# Nanobody variants against a putative endonuclease from Burkholderiales

Target, a putative endonuclease from Burkholderiales: MPRTPPAPSSTPYWLYLLECEGGVYYVGIAIDVERRFFQHLFGVGAKFTRARPPVRVLAAREYANKGAALRAELQVKSLPRARKLAFFAEAGAVLAE

Starting nanobody (VHH), numbered sequentially along the chain: QGQLVESGGGLVQPGGSLRLSCADAGDTSRTVFTAWYRQAPGKERELVARIDSDGSTNYADFVKGRFTISRDNAKSTLYLQMNSLKPEDTAMYYCARIERGRSRRFRRAYWGQGTRVTVSA

In silico complex, binder last:
Amino acid sequence: MPRTPPAPSSTPYWLYLLECEGGVYYVGIAIDVERRFFQHLFGVGAKFTRARPPVRVLAAREYANKGAALRAELQVKSLPRARKLAFFAEAGAVLAE
Amino acid sequence: QGQLVESGGGLVQPGGSLRLSCADAGDTSRTVFTAWYRQAPGKERELVARIDSDGSTNYADFVKGRFTISRDNAKSTLYLQMNSLKPEDTAMYYCARIERGRSRRFRRAYWGQGTRVTVSA
Repeated sequence: MPRTPPAPSSTPYWLYLLECEGGVYYVGIAIDVERRFFQHLFGVGAKFTRARPPVRVLAAREYANKGAALRAELQVKSLPRARKLAFFAEAGAVLAE
Repeated sequence: QGQLVESGGGLVQPGGSLRLSCADAGDTSRTVFTAWYRQAPGKERELVARIDSDGSTNYADFVKGRFTISRDNAKSTLYLQMNSLKPEDTAMYYCARIERGRSRRFRRAYWGQGTRVTVSA
């Protein structure tokens, strides 16, 4: 029997909500949210955040793997701005201070 | 809390110099670094220089030794000495302070409103 492909990563991924200049939101996923925040600050994160610099992470929620985080990311991106933060209010989310 | 006020911008000829100042009235006890960014019309905002809490500095490649970032902790003021200015340096210049959040998991950035630098040929 040929060996099956490697299982999906078991590394936890975080879904995060980033507040950017002008009060606009950016939704992303990362293994390490702090490192990702610095990537956005230094202009190596995303085109969106180079145009509208990051201010702070408003919320983050851990998922068991990348696939789960990606599914959640799609869900949050489809929400109106007013509802994105409410998504993170579920149990287990880390909220901004 | 994170009030940053830039000053020192203006109109200057190519080859000239300006010194930008950033007054930071906020609590600096959680500061990770402070920095100058710039944004030319129609362009993305880009890092110019940063100075870490330990005094270490880092500069964008385009600076090429022409600018110097410094900080006067007694006055809570960040400076950018800009020499050998070129028309390409024309931009709005912003200071920023990045600090540890209370949870220690999240960073927070405070941005000033900017000071305009125009280098006209």

All structures here are computed, so every effect on binding is a prediction and not a measurement.

## CDR3 and the target's C-terminal region

Q: With the starting design as the reference, what does p.Gly101Asp in the binder's CDR3 do?

A: The edit is predicted to be harmful and is not kept. Gly101 only grazes target Glu97, and the Asp variant cannot be placed reliably on the target. Repulsion between the two acidic side chains is a plausible cause, as is the loss of glycine's backbone freedom.

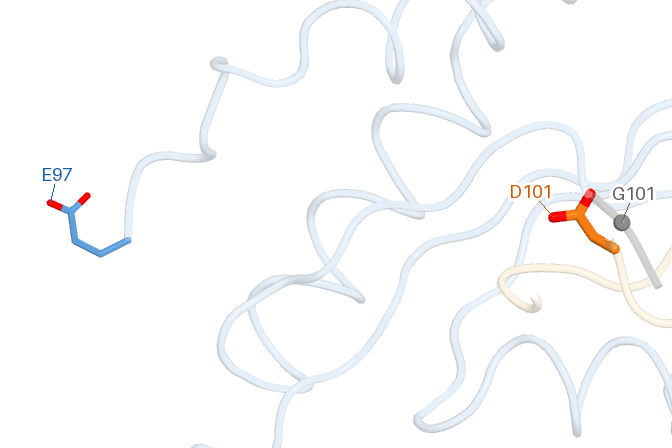
The p.Gly101Asp edit beside target Glu97, with old side chains in gray, new ones in orange and target residues in blue. The close-ups each come from a single predicted structure, whose polar contacts are dashed; a bond that most other predictions lack is treated as absent in the text.

Q: How does the CDR3 pair p.Arg102Tyr + p.Ser103Arg compare with the reference?

A: It ranks worse. In the reference, Arg102 and Ser103 both make backbone hydrogen bonds to target Glu97, and Arg102 also rests against it. The variant's binding mode is uncertain, so the fate of those bonds is unknown, and neither edit can be blamed alone.

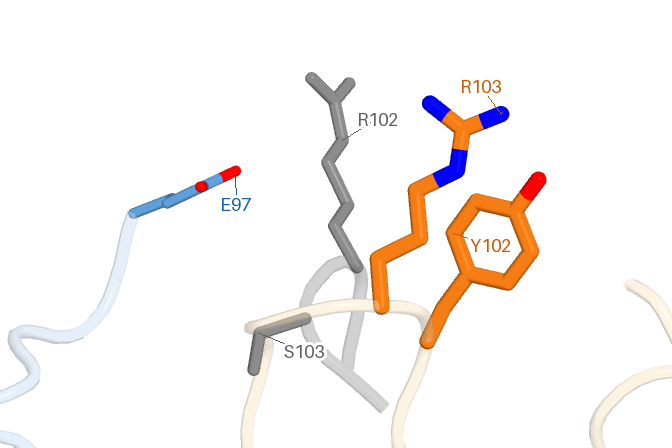
The edits p.Arg102Tyr + p.Ser103Arg with target Glu97.

Q: What follows from p.Arg108Tyr, further along CDR3?

A: Computed binding goes down. Binder Arg108 lies against target Arg56, so a neutral ring might seem a relief from the pairing of positive charges. Yet the variant has no dependable placement, and the contacts do not explain the loss.

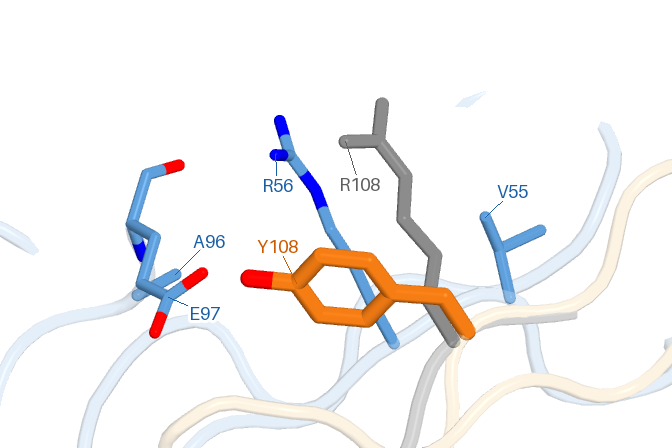
The p.Arg108Tyr variant laid onto the reference pose, with target Val55, Arg56, Ala96 and Glu97.

## The target's helical face and neighboring strands

Q: Does p.Arg50Ile in the binder's CDR2 change predicted binding?

A: Yes, predicted binding is reduced. Binder Arg50 brushes target Phe42, a helix residue. Isoleucine is more hydrophobic but shorter and may not reach the ring, although the modelled complex is too uncertain to confirm this.

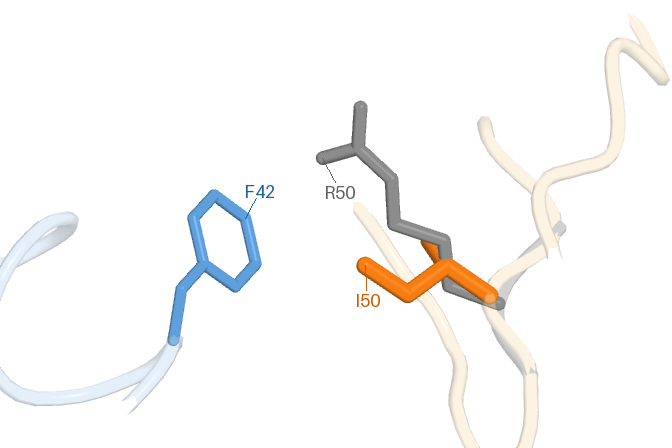
The p.Arg50Ile variant overlaid on the reference pose near target Phe42.

Q: How does p.Ile98Tyr, near the start of CDR3, fare?

A: It is predicted to weaken binding. Ile98 nestles against target Phe38 and Leu41, a hydrophobic patch well suited to an aliphatic side chain. No clear arrangement emerges with tyrosine, whose larger ring and polar hydroxyl may fit that space poorly.

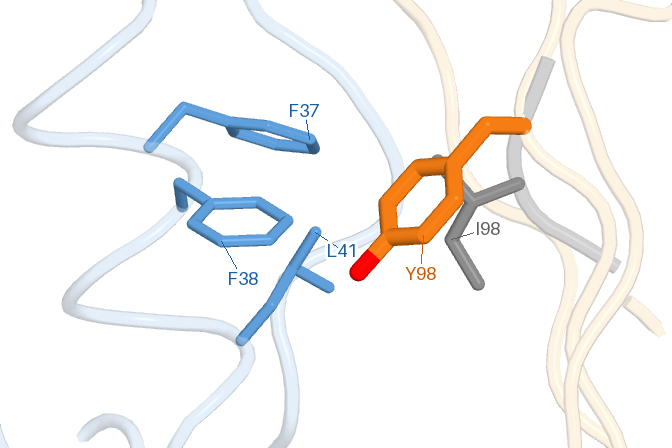
The p.Ile98Tyr edit among target Phe37, Phe38 and Leu41.

Q: What happens with p.Arg108Phe, which puts a ring without a hydroxyl into CDR3?

A: The variant ranks worse. The edit removes the arginine that lies against target Arg56, and no trustworthy complex results. Since tyrosine also ranks worse here, its hydroxyl is unlikely to be the whole problem.

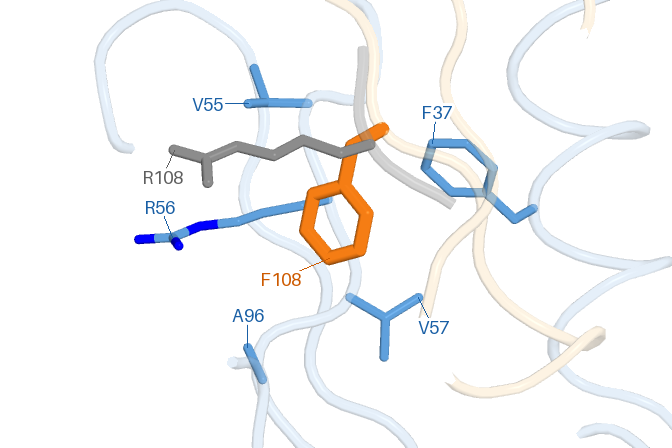
The p.Arg108Phe variant laid onto the reference pose, with target Phe37, Val55, Arg56, Val57 and Ala96.

Q: What is the effect of p.Arg105Tyr in the middle of CDR3?

A: Predicted binding is reduced, and the starting design remains the reference. Arg105 leans on target Trp14 and Val94. An aromatic ring looks reasonable beside these nonpolar residues, but the variant's position is unresolved, leaving no contacts to explain the result.

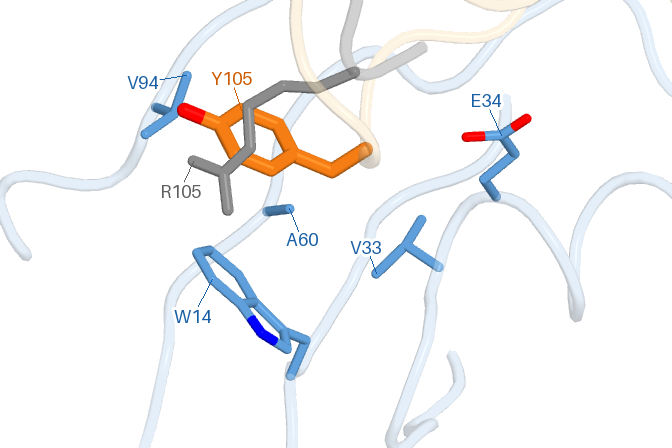
The p.Arg105Tyr edit with target Trp14, Val33, Glu34, Ala60 and Val94.

Q: How does p.Val32Phe + p.Phe33Leu in the binder's CDR1 rank?

A: It ranks better and becomes the reference. Val32 only skims target Phe38, whereas Phe32 packs against it. Position 33 goes the other way: Phe33 sits against target Phe38 and Phe42, while Leu33 touches them lightly. Elsewhere, binder Trp111 gains contact with target Leu41, binder Arg102 loses its backbone hydrogen bond to target Glu97, and binder Phe106 leaves target Ala60. Closer packing at position 32 may contribute, but the edits come together and neither can take sole credit.

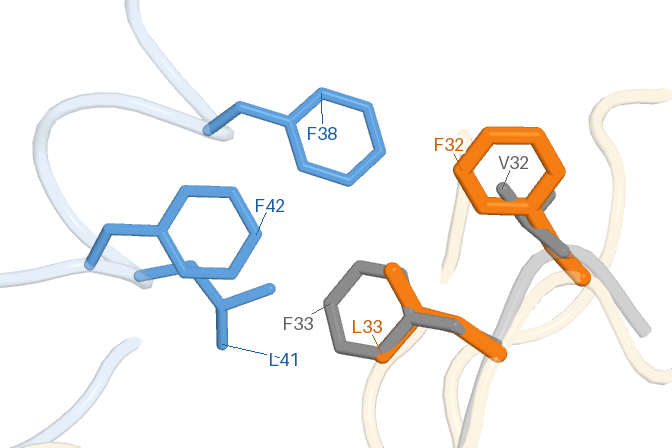
The edits p.Val32Phe + p.Phe33Leu with target Phe38, Leu41 and Phe42.

Q: On this reference, what does the CDR3 edit p.Arg105Leu do?

A: It is predicted to strengthen binding and is carried forward. With the CDR1 edits in place, Arg105 lies against target Glu97. Leu105 instead settles among target Trp14, Val33 and Val94, where a strand, a helix and a loop meet. A compact nonpolar side chain probably suits this hydrophobic cluster better than charged arginine or bulky tyrosine.

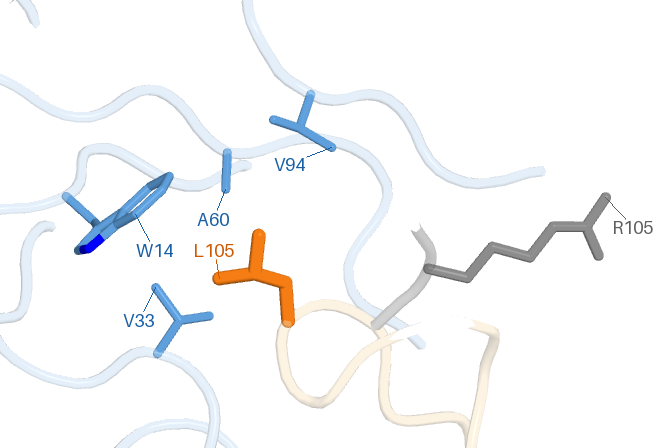
The p.Arg105Leu edit, with the old binder laid onto the new pose beside target Trp14, Val33, Ala60 and Val94.

Q: What if p.Arg50Gly removes a side chain from the binder's CDR2?

A: Computed binding goes down, so the arginine stays. In the current reference, binder Arg50 rests on target Phe42, while glycine holds no consistent contact. Together with the isoleucine variant, this suggests that arginine's reach, or the attraction of its charge to an aromatic ring, is useful here.

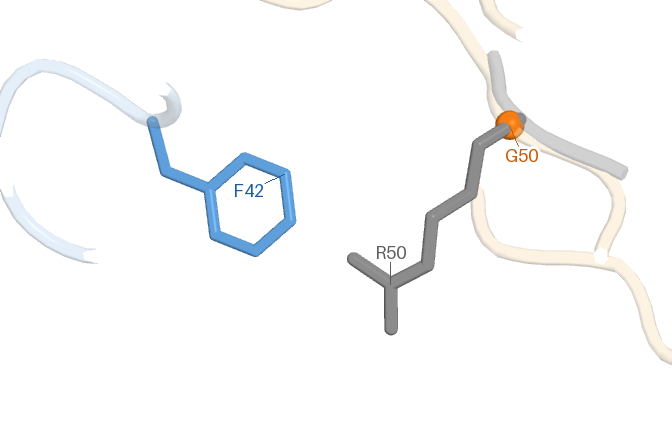
The p.Arg50Gly edit next to target Phe42.

## The base of CDR3

Q: How does p.Ile98Leu + p.Ala109Lys, which alters both ends of CDR3, compare?

A: It ranks far worse. In the reference, Ile98 contacts target Phe38 and Leu41, and Ala109 sits against target Val55, their backbones joined by a hydrogen bond. The variant has no credible docked position. A long, charged lysine may disturb that pairing, but the altered branching at position 98 could also matter.

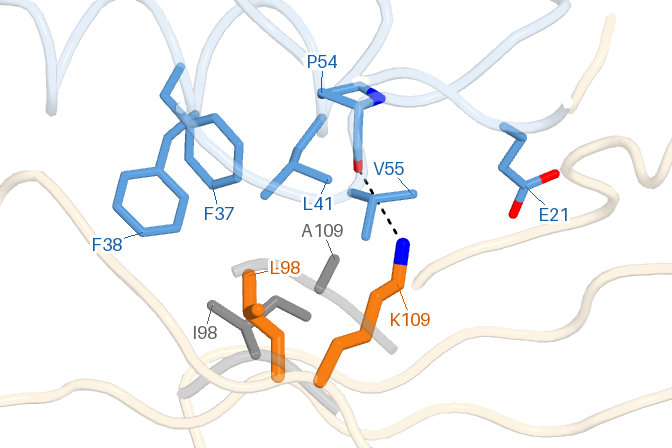
The edits p.Ile98Leu + p.Ala109Lys with target Glu21, Phe37, Phe38, Leu41, Pro54 and Val55.

Q: What does the single binder edit p.Ala109Tyr do?

A: It is predicted to be very harmful. Tyr109 keeps the backbone hydrogen bond to target Val55, but it packs against target Phe37 and Phe38 instead, and the binder shifts. Binder Phe32 comes off target Phe38, binder Tyr37 loses its hydrogen bond to the backbone of target Leu41, and binder Glu44 stops packing against target Arg50.

New contacts form: binder Glu44 makes a salt bridge with target Arg35, binder Arg45 meets target Phe42, and binder Arg102 hydrogen-bonds to the backbone of target Leu95. They apparently do not compensate. The original arrangement probably has room for only a small side chain at position 109.

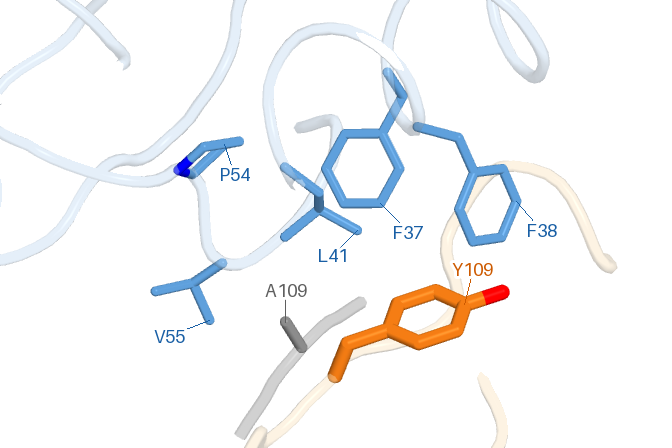
The p.Ala109Tyr edit with target Phe37, Phe38, Leu41, Pro54 and Val55.

## CDR1 and CDR3 across the helix and strands

Q: How does p.Leu105Tyr in CDR3 affect the design?

A: Predicted binding is reduced. Leu105 touches target Trp14, Val33 and Val94, but tyrosine retains only Trp14. Neighboring binder Arg104 also loses its packing and salt bridge with target Glu34. The flat ring seems to fit the cluster less well and to unsettle the adjoining loop.

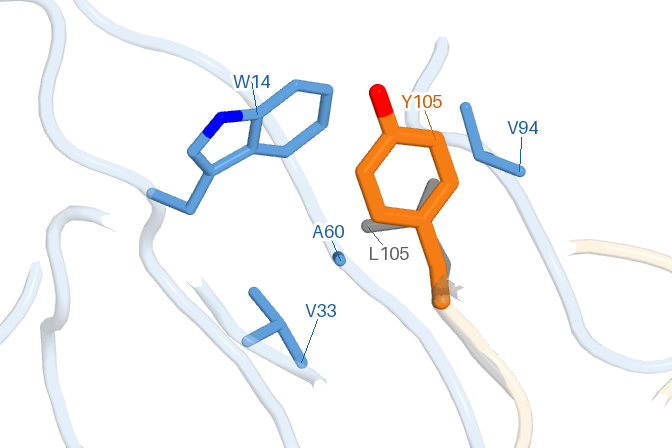
The p.Leu105Tyr edit with target Trp14, Val33, Ala60 and Val94.

Q: What comes of p.Leu33Tyr + p.Arg104Ser, in CDR1 and CDR3 respectively?

A: Computed binding goes down sharply. Leu33 lies against target Phe42 in this reference, whereas Tyr33 contacts target Phe38 instead. Ser104 still touches target Glu34 but, being uncharged, cannot keep arginine's salt bridge. Either change could be costly, and this variant does not separate them.

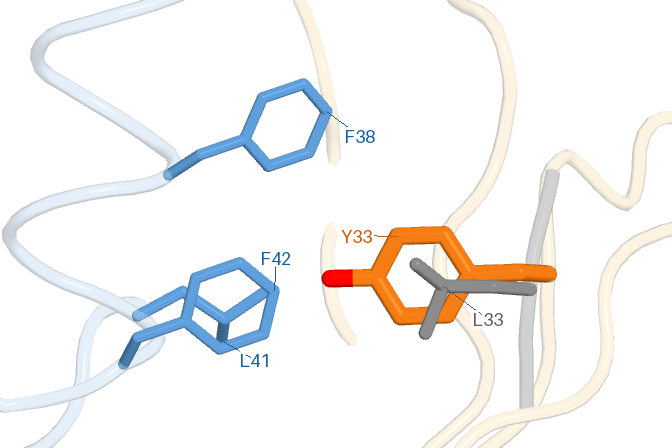
The p.Leu33Tyr edit with target Phe38, Leu41 and Phe42.

Q: How does a charge reversal in CDR3, p.Arg108Asp, fare?

A: It ranks worse. Asp108 forms a salt bridge with target Arg56 in place of the like-charge pairing, but arginine's packing against that residue is lost. That packing may be worth more than the new attraction, since charged groups pay a price for shedding water when they pair.

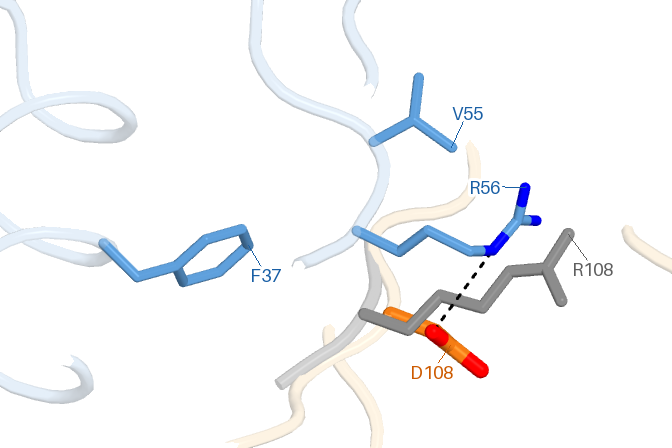
The p.Arg108Asp edit with target Phe37, Val55 and Arg56.

Q: What is expected from p.Leu105Lys in CDR3?

A: The edit is predicted to weaken binding. Lysine gives up leucine's contacts with target Trp14, Val33 and Val94 and makes only glancing contact with target Glu34. Binder Arg104 loses its packing and salt bridge there, and binder Phe106 moves from target Ala59 to Ala60. As with arginine, a charged tip appears ill suited to the hydrophobic cluster.

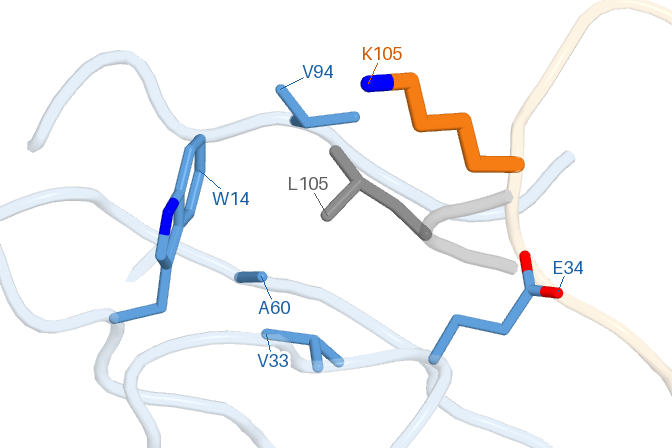
The p.Leu105Lys edit with target Trp14, Val33, Glu34, Ala60 and Val94.

Q: Where does the CDR3 edit p.Ile98Trp rank?

A: It ranks far worse than the reference. Isoleucine fits against target Phe38 and Leu41, while the tryptophan variant yields no well-defined complex. Tyrosine is also unfavorable here, which suggests that this patch lacks room for a large ring.

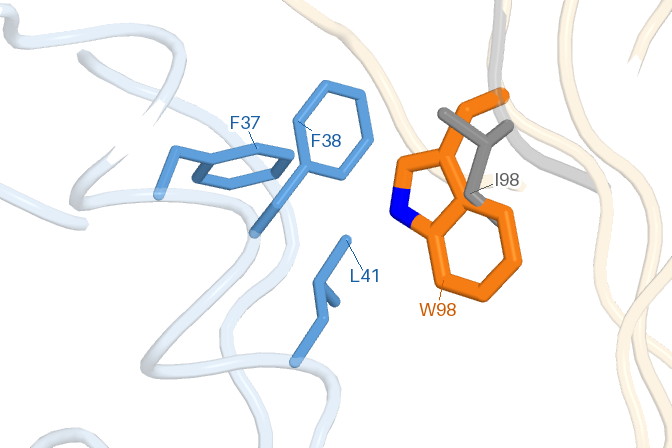
The p.Ile98Trp edit among target Phe37, Phe38 and Leu41.

Q: What does p.Arg108Ile, a branched aliphatic replacement in CDR3, do?

A: Predicted binding is greatly reduced. The arginine that lies along target Arg56 is gone, and the binder's placement becomes uncertain. With aromatic, acidic and aliphatic replacements all ranking worse, arginine's long, flexible shape or its charge may matter, though the contacts do not settle why.

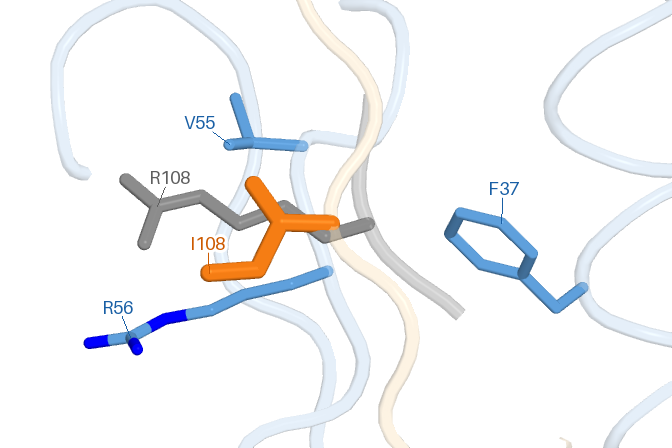
The p.Arg108Ile edit with target Phe37, Val55 and Arg56.

Q: What is the effect of p.Phe32Ile in CDR1?

A: It is predicted to be helpful, and the variant becomes the reference. Both Phe32 and Ile32 pack against target Phe38, so the contacts alone do not explain the gain. Isoleucine may offer a useful middle size, reaching further than valine while needing less room than phenylalanine.

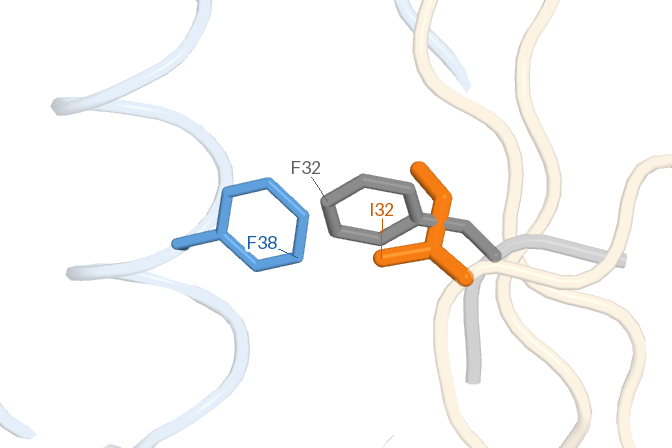
The p.Phe32Ile edit beside target Phe38.

## The whole interface

The best design overall carries p.Val32Ile + p.Phe33Leu + p.Arg105Leu. It ranks far better than the starting design, and its interface is predicted with moderate confidence.

Its sequence is: QGQLVESGGGLVQPGGSLRLSCADAGDTSRTILTAWYRQAPGKERELVARIDSDGSTNYADFVKGRFTISRDNAKSTLYLQMNSLKPEDTAMYYCARIERGRSRLFRRAYWGQGTRVTVSA

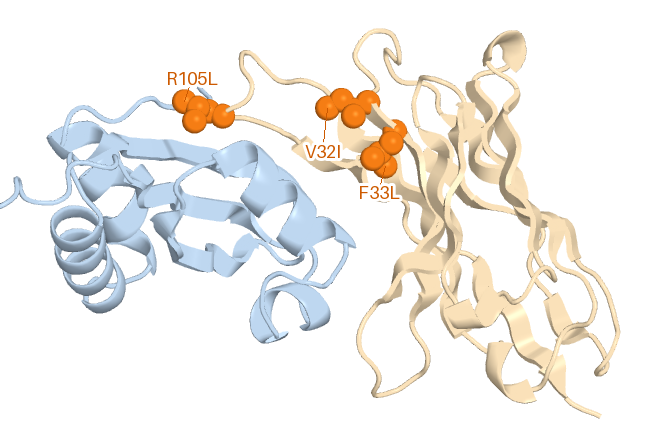
The whole final complex, with the target in pale blue, the binder in pale orange and the side chains that differ from the start as orange spheres.

On the target's helical patch of Phe38, Leu41 and Phe42, the predictions favor medium-sized aliphatic side chains: binder Ile32 and Ile98, along with Leu33, whose own contribution is never isolated. They also favor keeping binder Arg50 within reach of target Phe42. The cluster of target Trp14, Val33 and Val94 is best served by leucine at binder position 105, among the residues tried.

Along the target strand, the favored design pairs the backbones of binder Arg107 and Ala109 with target Val57 and Val55, keeps position 109 small, and retains Arg108 beside target Arg56 despite their like charges. Binder Phe106 covers target Val57, Ala59 and Val94 to Ala96, while binder Arg104 and Arg107 form salt bridges with target Glu34.

The framework also carries part of the modelled interface. Binder Glu44 and Arg45 form salt bridges with target Arg50 and Glu21, respectively. Binder Tyr37 and Trp111 lie against target Leu41 and hydrogen-bond to the target backbone. These positions, like Phe106 and Arg107, are never edited, so their value is inferred from contacts alone.

The predictions disfavor large rings at binder position 98, bulk at 109, tyrosine or a positive charge at 105, aspartate at 101, and every tested replacement of binder Arg50 or Arg108. Overall, they favor nonpolar side chains sized to the target's hydrophobic patches, with the backbone pairing and surrounding salt bridges left intact.